# Fitting a nanobody to an acidic, partly oily surface

How does a binder cover oily side chains when carboxylates lie all around them? Burying methionine and phenylalanine is usually favorable, but taking water away from aspartate and glutamate is costly unless new polar partners replace it. That is the problem posed by this site on a polyketide cyclase/dehydrase from Pseudomonadota. Every structure and outcome here reflects a prediction model's reading of the interface, with nothing measured at the bench.

Target sequence: MLAFPVGCSRAKLAFRNPRLLRQQGKIMWTHEESIETSAAPARIWQLFADVQGWKKWNKGIDNIQIHGPFSDGTTFTMQPPGEDVFTTTLIDVRENQGFTDETIIDGTRVLVHHKIVPLASGGSKIIYSTEITGPAAADFGPMVTADFPDVLSALKNIAELS

Starting nanobody: EVQLVESGGGLVQPGRSLTLSCAASGFGIGNHPMGWYRQAPGKQRELVAAIGAGNTKYADSVKGRFTISRDNAKNSIYLQMNSLRPEDTALYYCALIAPIIGDPRGELKIYWGQGTQVTVSS

Modelled complex:
């Protein structure tokens, strides 16, 4: 989910290997962060699917409204504190496994993948990753993904409270 | 119309400090992603520092020397630049990611200022 986050990561992982992306004829900017939690995959899924509850742990969200079921093609609108709303679209929603959302920035598709990976311990690895295709992606990708570590930490904290 | 106006650049000696300011108008910056970028002659524009809903990020080359901050009452962000080096010489731009005003689709745009020159030289 893209809620105007700013945090730290090295954008050099996938960006520094553009030949993995040449099959589309363009440079693809990618970024990935992850965190491990003792919370089970079903618990993380409940937090993902409870869109109205996202503001409880994601400080970048003041108001949020989903316009349909938590499934492919449904839009949701987010309003940061004191700001205008923006629209995001759910794609590739897979129960207990994750979801992807799409936001348009400067006419460019920004995809954020939210993946839940079961751990042998019974907990989960939560992975946020971003894909932006096009020559301008490096101009704003770092700003868009910068708070993924903070958002992931907040999600871990709320998931472990119950 | 959303506008970003940078100020505070200038010519300074190595080891000195400068504070850059970016004042936004036509839009309340709130917790929207904002950042400072720089472009030196012959180089690509690079992120220097970013700020969002209470968190910050810095380029490795400026960590420990530069500090980004936000003042919502003045609708502005700042870049405190300490221990300046000749390699910090660049045109510094402010950037904001925000919704397009008047667009019912809810799409986002990155807005750029015109930049302020910082020159670090003896």
């Amino acid at each position: 989910m893209l809620a105007f986050p700013v945090g730290c990561s090295r954008a050099k992982l996938a960006f520094r290997n553009p030949r993995l992306l040449r099959q589309q004829g363009k440079i693809m900017w990618t970024h990935e962060e992850s965190i491990e939690t003792s919370a089970a995959p079903a618990r993380i899924w409940q937090l993902f699917a409870d869109v109205q509850g996202w503001k409880k742990w994601n400080k970048g969200i003041d108001n949020i409204q989903i316009h349909g079921p938590f499934s492919d093609g449904t839009t949701f609108t987010m309003q940061p504190p004191g700001e205008d709303v923006f629209t995001t679209t759910l794609i590739d929603v897979r129960e207990n496994q994750g979801f992807t959302d799409e936001t348009i920035i400067d006419g460019t598709r920004v995809l954020v993948h939210h993946k839940i990976v079961p751990l042998a311990s019974g907990g989960s690895k939560i992975i946020y990753s971003t894909e932006i295709t096009g020559p301008a992606a490096a101009d704003f990708g770092p700003m868009v993904t910068a708070d993924f570590p903070d958002v992931l930490s907040a999600l871990k904290n709320i998931a472990e409270l119950s | 119309e959303v506008q970003l106006v940078e100020s505070g650049g200038g010519l300074v000696q190595p080891g000195r400090s400068l504070t850059l300011s970016c004042a936004a108008s036509g839009f309340g910056i709130g917790n929207h992603p904002m950042g400072w970028y720089r472009q030196a002659p012959g180089k690509q524009r690079e992120l220097v520092a970013a700020i969002g809903a209470g968190n910050t990020k810095y380029a490795d080359s400026v960590k420990g020397r530069f500090t980004i901050s936000r003042d919502n009452a003045k609708n502005s962000i700042y870049l405190q630049m300490n221990s300046l080096r000749p390699e910090d010489t660049a045109l510094y731009y402010c950037a904001l990611i925000a919704p397009i005003i008047g667009d019912p689709r809810g799409e986002l745009k990155i807005y750029w200022g015109q930049g302020t020159q910082v020159t670090v030289s003896s």

Residues are numbered sequentially along each chain, not by an antibody scheme, and belong to the nanobody unless marked as the target's. The starting design meets the target with its framework and its three variable loops, CDR1 to CDR3. Each variant is compared with the parent, the best design up to that point.

## 1. Position 101

Q: What does changing I to R at position 101, in CDR3, do?

A: The variant is far more likely to bind, by the model, and becomes the parent. Isoleucine has no consistent partner, whereas arginine forms a salt bridge with target D84. Elsewhere, F27 settles against target E83, A50 meets target M143, and the backbone of A53 hydrogen-bonds to target D147. A positive charge suits this acidic loop, but the gain may owe more to removing isoleucine, or to the wider resettling, than to the bridge itself.

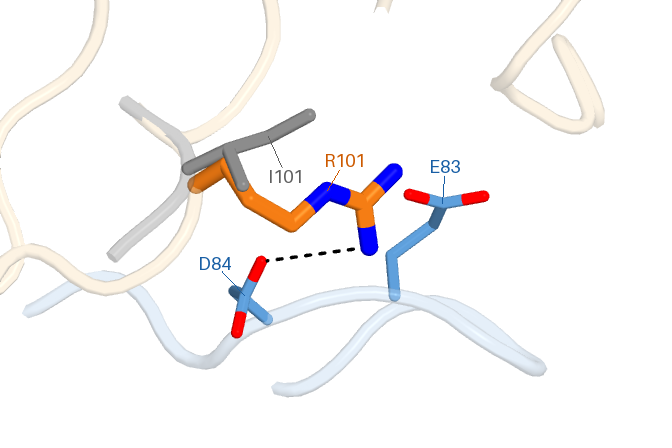
I to R at position 101, with the old side chain in gray, the new one in orange, and target E83 and D84 in blue. These views use one predicted model apiece and draw its polar contacts as dashes; the text goes by what most predictions agree on, which may be fewer bonds.

## 2. Position 52

Q: How does G to K at position 52, in CDR2, fare?

A: It is predicted to be neutral, so the parent stays. Glycine only grazes target A146 and D147. Lysine lies against target D147, forms a salt bridge with it, and hydrogen-bonds to the backbone of target V144. However, A53 loses its backbone bond to target D147, so the gains and losses may cancel.

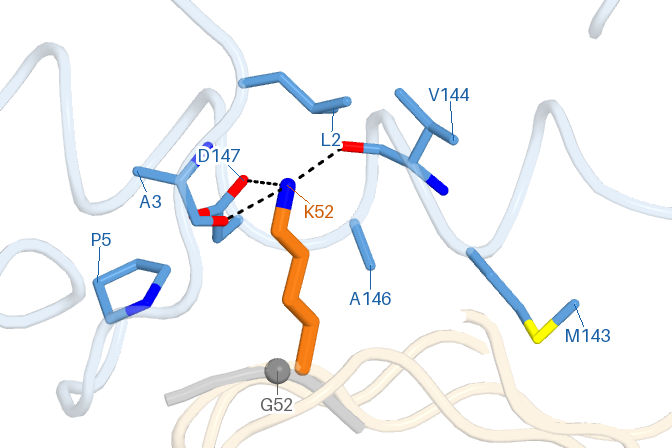
G to K at position 52, near target V144, A146 and D147.

## 3. Position 57

Q: What follows from K to W at position 57, also in CDR2?

A: The change is predicted to be strongly deleterious and is dropped. Lysine hydrogen-bonds to target H31 and T145 and rests on target A146, while tryptophan keeps only a faint touch on that alanine. A53 also loses its bond to target D147, and A95 its contact with target M143. A rigid, bulky ring probably cannot reach the polar partners available to a flexible amine.

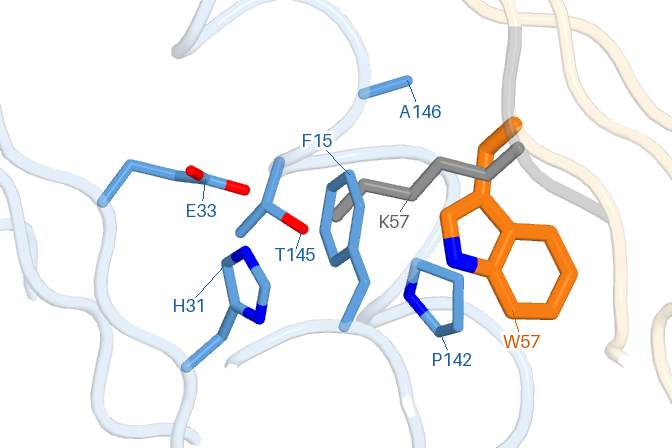
K to W at position 57, near target H31, T145 and A146.

## 4. Positions 27, 35 and 109

Q: What happens when F to I at position 27 and G to D at position 35, in CDR1, join K to S at position 109, in CDR3?

A: By the model, this variant is far less likely to bind, and the parent stays. In the parent, F27 lies against target E83, G35 grazes target M143, and K109 brushes target I105 and D106. The variant cannot be placed reliably, so its contacts are unknown. Adding a carboxylate near methionine on an acidic surface is a plausible problem, but no single change can be blamed.

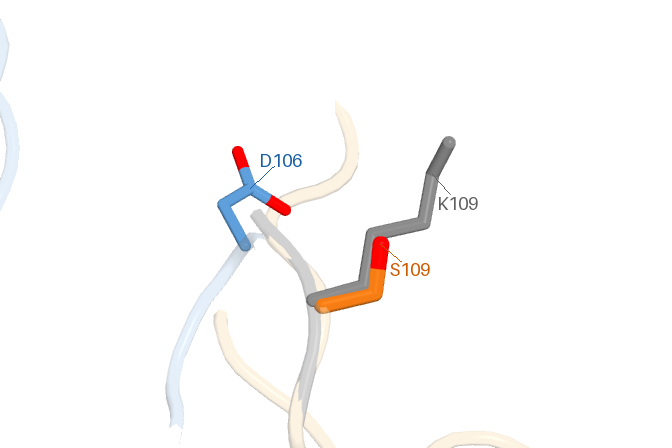
K to S at position 109 beside target D106, with the variant laid onto the parent's pose.

## 5. Positions 53, 99 and 110

Q: What about A to S at position 53, in CDR2, with P to W at position 99 and I to N at position 110, in CDR3?

A: Together they are predicted to be strongly deleterious, and none is kept. In the parent, A53 touches target K59, P99 fits against target D84 and F86, and I110 contacts target I105, D106 and F140. No trustworthy arrangement emerges for the variant. Tryptophan might crowd the loop, or asparagine might suit its oily neighbors poorly, but these effects cannot be separated.

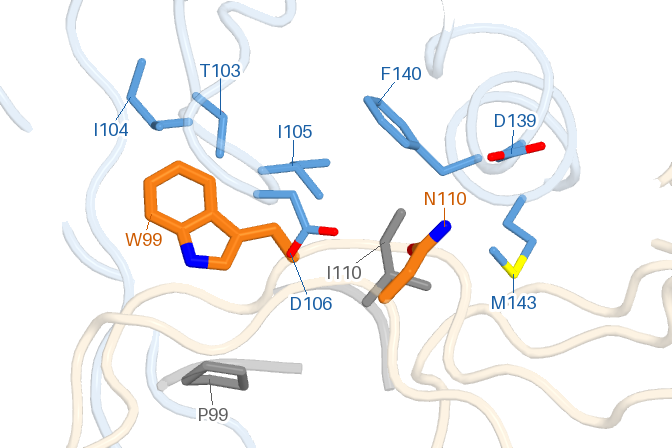
P to W at position 99 and I to N at position 110, laid onto the parent's pose near target I105, D106 and F140.

## 6. Position 97

Q: How does the design respond to I to K at position 97, in CDR3?

A: It becomes far less likely to bind, by the model, so isoleucine stays. I97 nestles against target I105 and M143, and with lysine there the model cannot settle on a binding geometry. The likely reason is the cost of burying a charge among nonpolar side chains.

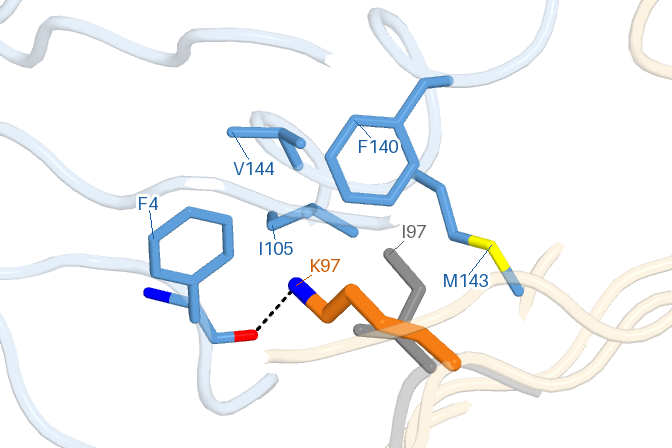
I to K at position 97, among target I105, F140 and M143.

## 7. Position 101

Q: What is the effect of R to K at position 101?

A: The predicted effect is neutral, and arginine is retained. Lysine keeps the positive charge but scarcely reaches target D84, and the salt bridge disappears. This suggests that the bridge is not essential to the gain in variant 1.

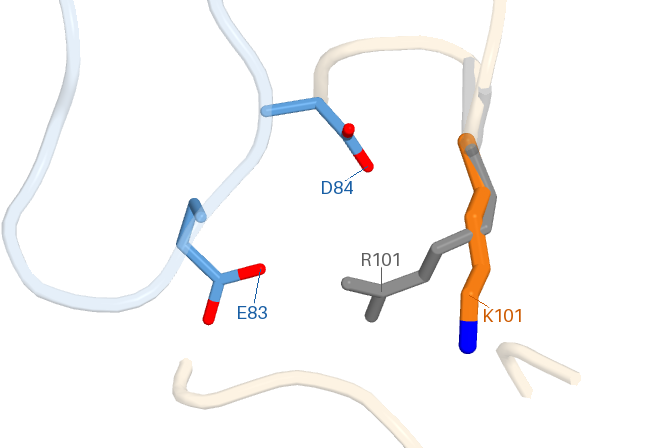
R to K at position 101, beside target E83 and D84.

## 8. Position 33

Q: Where does P to I at position 33, in CDR1, lead?

A: This variant is less likely to bind, by the model, and is set aside. Isoleucine keeps proline's contact with target M143 and adds one with target M1. Meanwhile, hydrogen bonds vanish between A53 and target D147 and between K57 and target T145. Proline's compact ring may help seat the neighboring CDR2 loop.

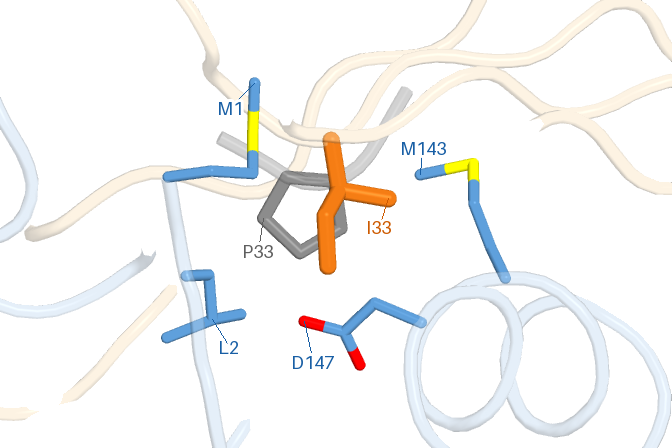
P to I at position 33, near target M1, M143 and D147.

## 9. Positions 34, 52 and 110

Q: What comes of combining M to T at position 34, G to K at position 52 and I to L at position 110, one in each CDR?

A: The combination is predicted to be beneficial, and all three changes enter the parent. Threonine, like methionine before it, only skims target M143. K52 again forms a salt bridge with target D147 and bonds to the backbone of target V144, while A53 loses its hydrogen bond.

L110 preserves the backbone bond to target D106 and the contact with target F140, but its other packing shifts from target I105 and D106 to target D139. I97 also gains target F140. Since the lysine was neutral alone, the benefit probably needs at least one of the other changes.

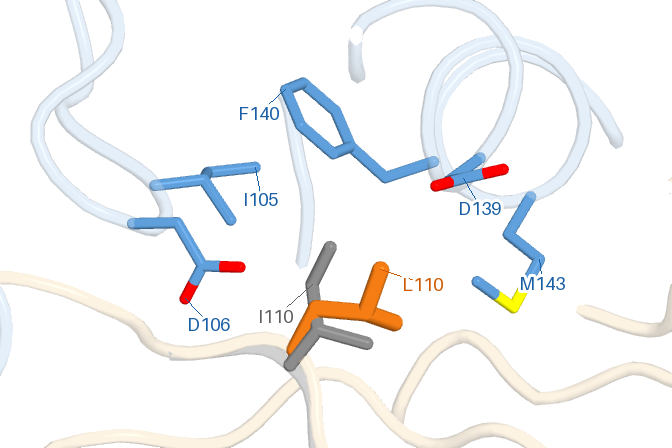
I to L at position 110, among target I105, D106, D139 and F140.

## 10. Positions 28, 55 and 101

Q: How do G to Q at position 28, N to Q at position 55 and R to Y at position 101, again one per CDR, fare together?

A: The variant is about as likely to bind as the parent, by the model, and is not adopted. Q28 rests against target E83 in place of glycine's backbone hydrogen bond. Q55 keeps asparagine's contacts with target D147 and D150, while Y101 gives up the salt bridge and hardly meets target D84. Either the lost bonds matter little or the changes offset each other.

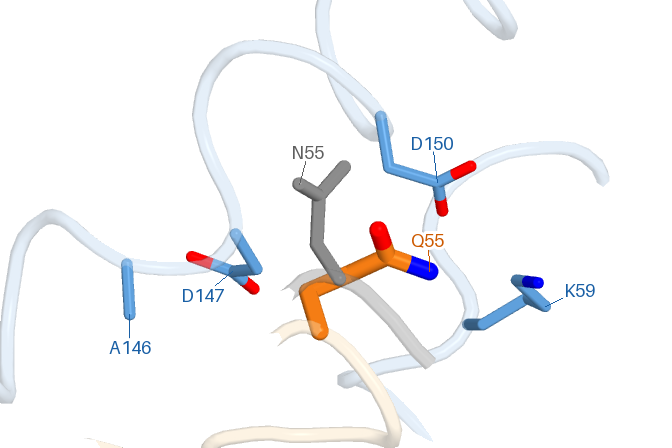
N to Q at position 55, near target D147 and D150.

## 11. Position 28

Q: What does G to T at position 28 do?

A: It is predicted to be neutral, leaving the parent in place. The hydrogen bond to target E83 survives, which makes sense for a bond made by the backbone. R101 loses its packing against target D84 at no evident cost.

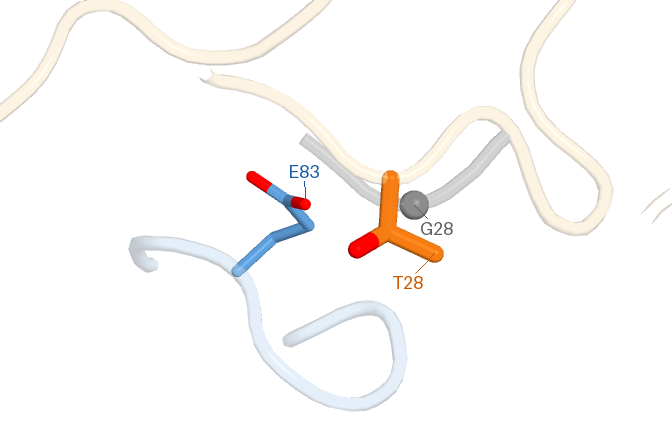
G to T at position 28, beside target E83.

## 12. Position 55

Q: And N to S at position 55, in CDR2?

A: The model finds this variant more likely to bind, and it becomes the parent. Serine keeps asparagine's contacts with target D147 and D150 and adds a hydrogen bond to the latter. Its short side chain may place a hydroxyl where the carboxylate can accept it, a bond that neither asparagine nor glutamine makes here.

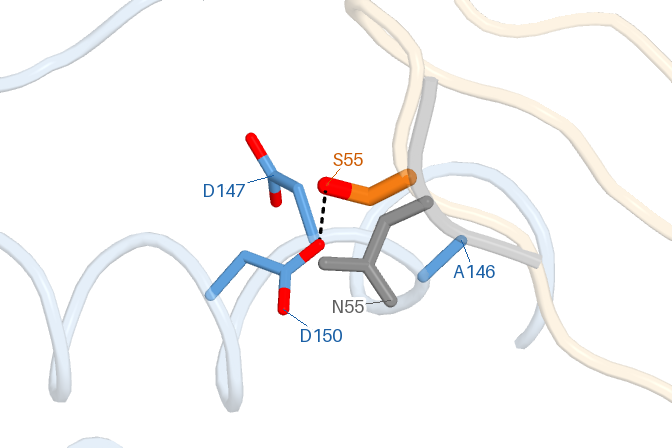
N to S at position 55, near target A146, D147 and D150.

## 13. Position 28

Q: What happens with G to A at position 28?

A: The prediction is neutral, and glycine stays. In this parent, glycine only brushes target E83, and alanine does the same. The extra methyl group appears to find nothing to grip or disturb.

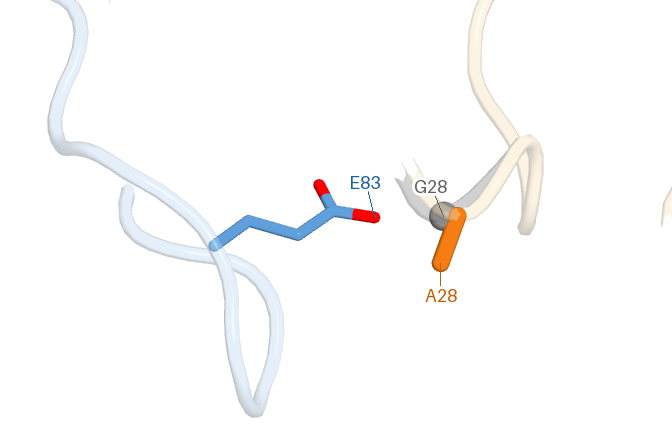
G to A at position 28, beside target E83.

## 14. Position 31

Q: How does N to E at position 31, in CDR1, turn out?

A: Binding is about equally likely, by the model, so the parent is unchanged. Asparagine hydrogen-bonds to the backbone of target K59, whereas glutamate finds no lasting partner. H32 loses its bond to target E83 while K57 gains one to target T145, which may partly compensate.

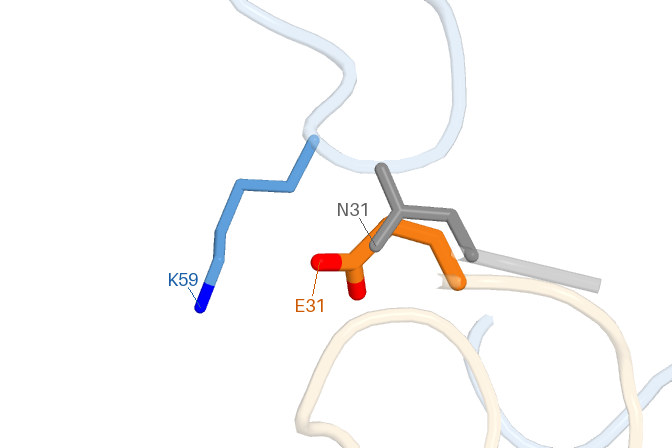
N to E at position 31, near target K59.

## 15. Position 101

Q: What results from R to A at position 101?

A: The change is predicted to be neutral and is not carried forward. Arginine rests on target D84 in this parent, and alanine hardly reaches it. Neither length nor charge seems necessary here, so the contacts leave the large gain in variant 1 without a clear explanation.

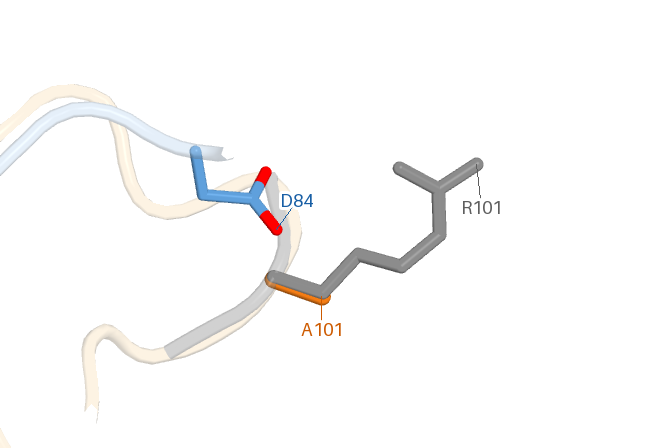
R to A at position 101, beside target D84.

## 16. Position 101

Q: How does R to K at position 101 fare in the current parent?

A: It is predicted to be neutral here too, and arginine remains. Lysine makes only glancing contact with target D84, where arginine packs against it, and H32 loses its hydrogen bond to target E83. Neither interaction appears decisive.

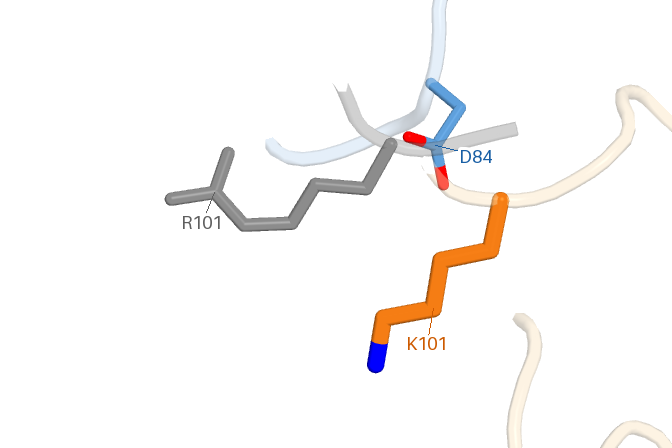
R to K at position 101, beside target D84.

## What this target wants from a binder

The best design overall is variant 12, which the model finds far more likely to bind than the start, with a confidently predicted interface. It carries M to T at position 34, G to K at position 52, N to S at position 55, I to R at position 101 and I to L at position 110.

Final nanobody: EVQLVESGGGLVQPGRSLTLSCAASGFGIGNHPTGWYRQAPGKQRELVAAIKAGSTKYADSVKGRFTISRDNAKNSIYLQMNSLRPEDTALYYCALIAPIRGDPRGELKLYWGQGTQVTVSS

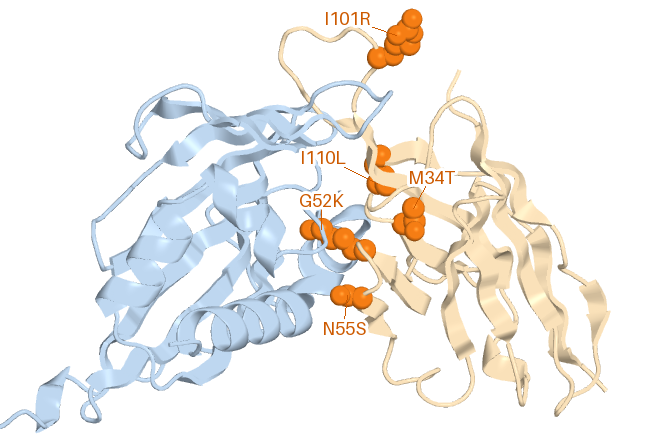
The whole final complex, with the target in pale blue, the nanobody in pale orange, and side chains that differ from the start as orange spheres.

The predictions favor a nonpolar center. P33, Y37, A50, A95 and I97 gather around target M143, while I97, P99, L108 and L110 between them cover target F86, I105 and F140. The CDR3 backbone adds hydrogen bonds from positions 106, 108 and 110 to target T87, I104 and D106.

Around that center, they favor polar side chains with suitable reach: a small hydroxyl at position 55 for target D150, and a flexible lysine at position 57. Framework R45 pairs with target D139 and K52 with target D147, although K52 is part of a gain only alongside T34 and L110. Positions 28 and 31 tolerate the replacements tried, as does position 101 once its isoleucine is gone.

The predictions argue against a charge at position 97, a bulky ring at position 57 and isoleucine in place of P33, as well as the combinations in variants 4 and 5. Even on this acidic surface, added positive charge does not reliably help. The model prefers a binder that keeps the oily patch covered and puts its hydrogen-bond donors where the surrounding carboxylates can reach them.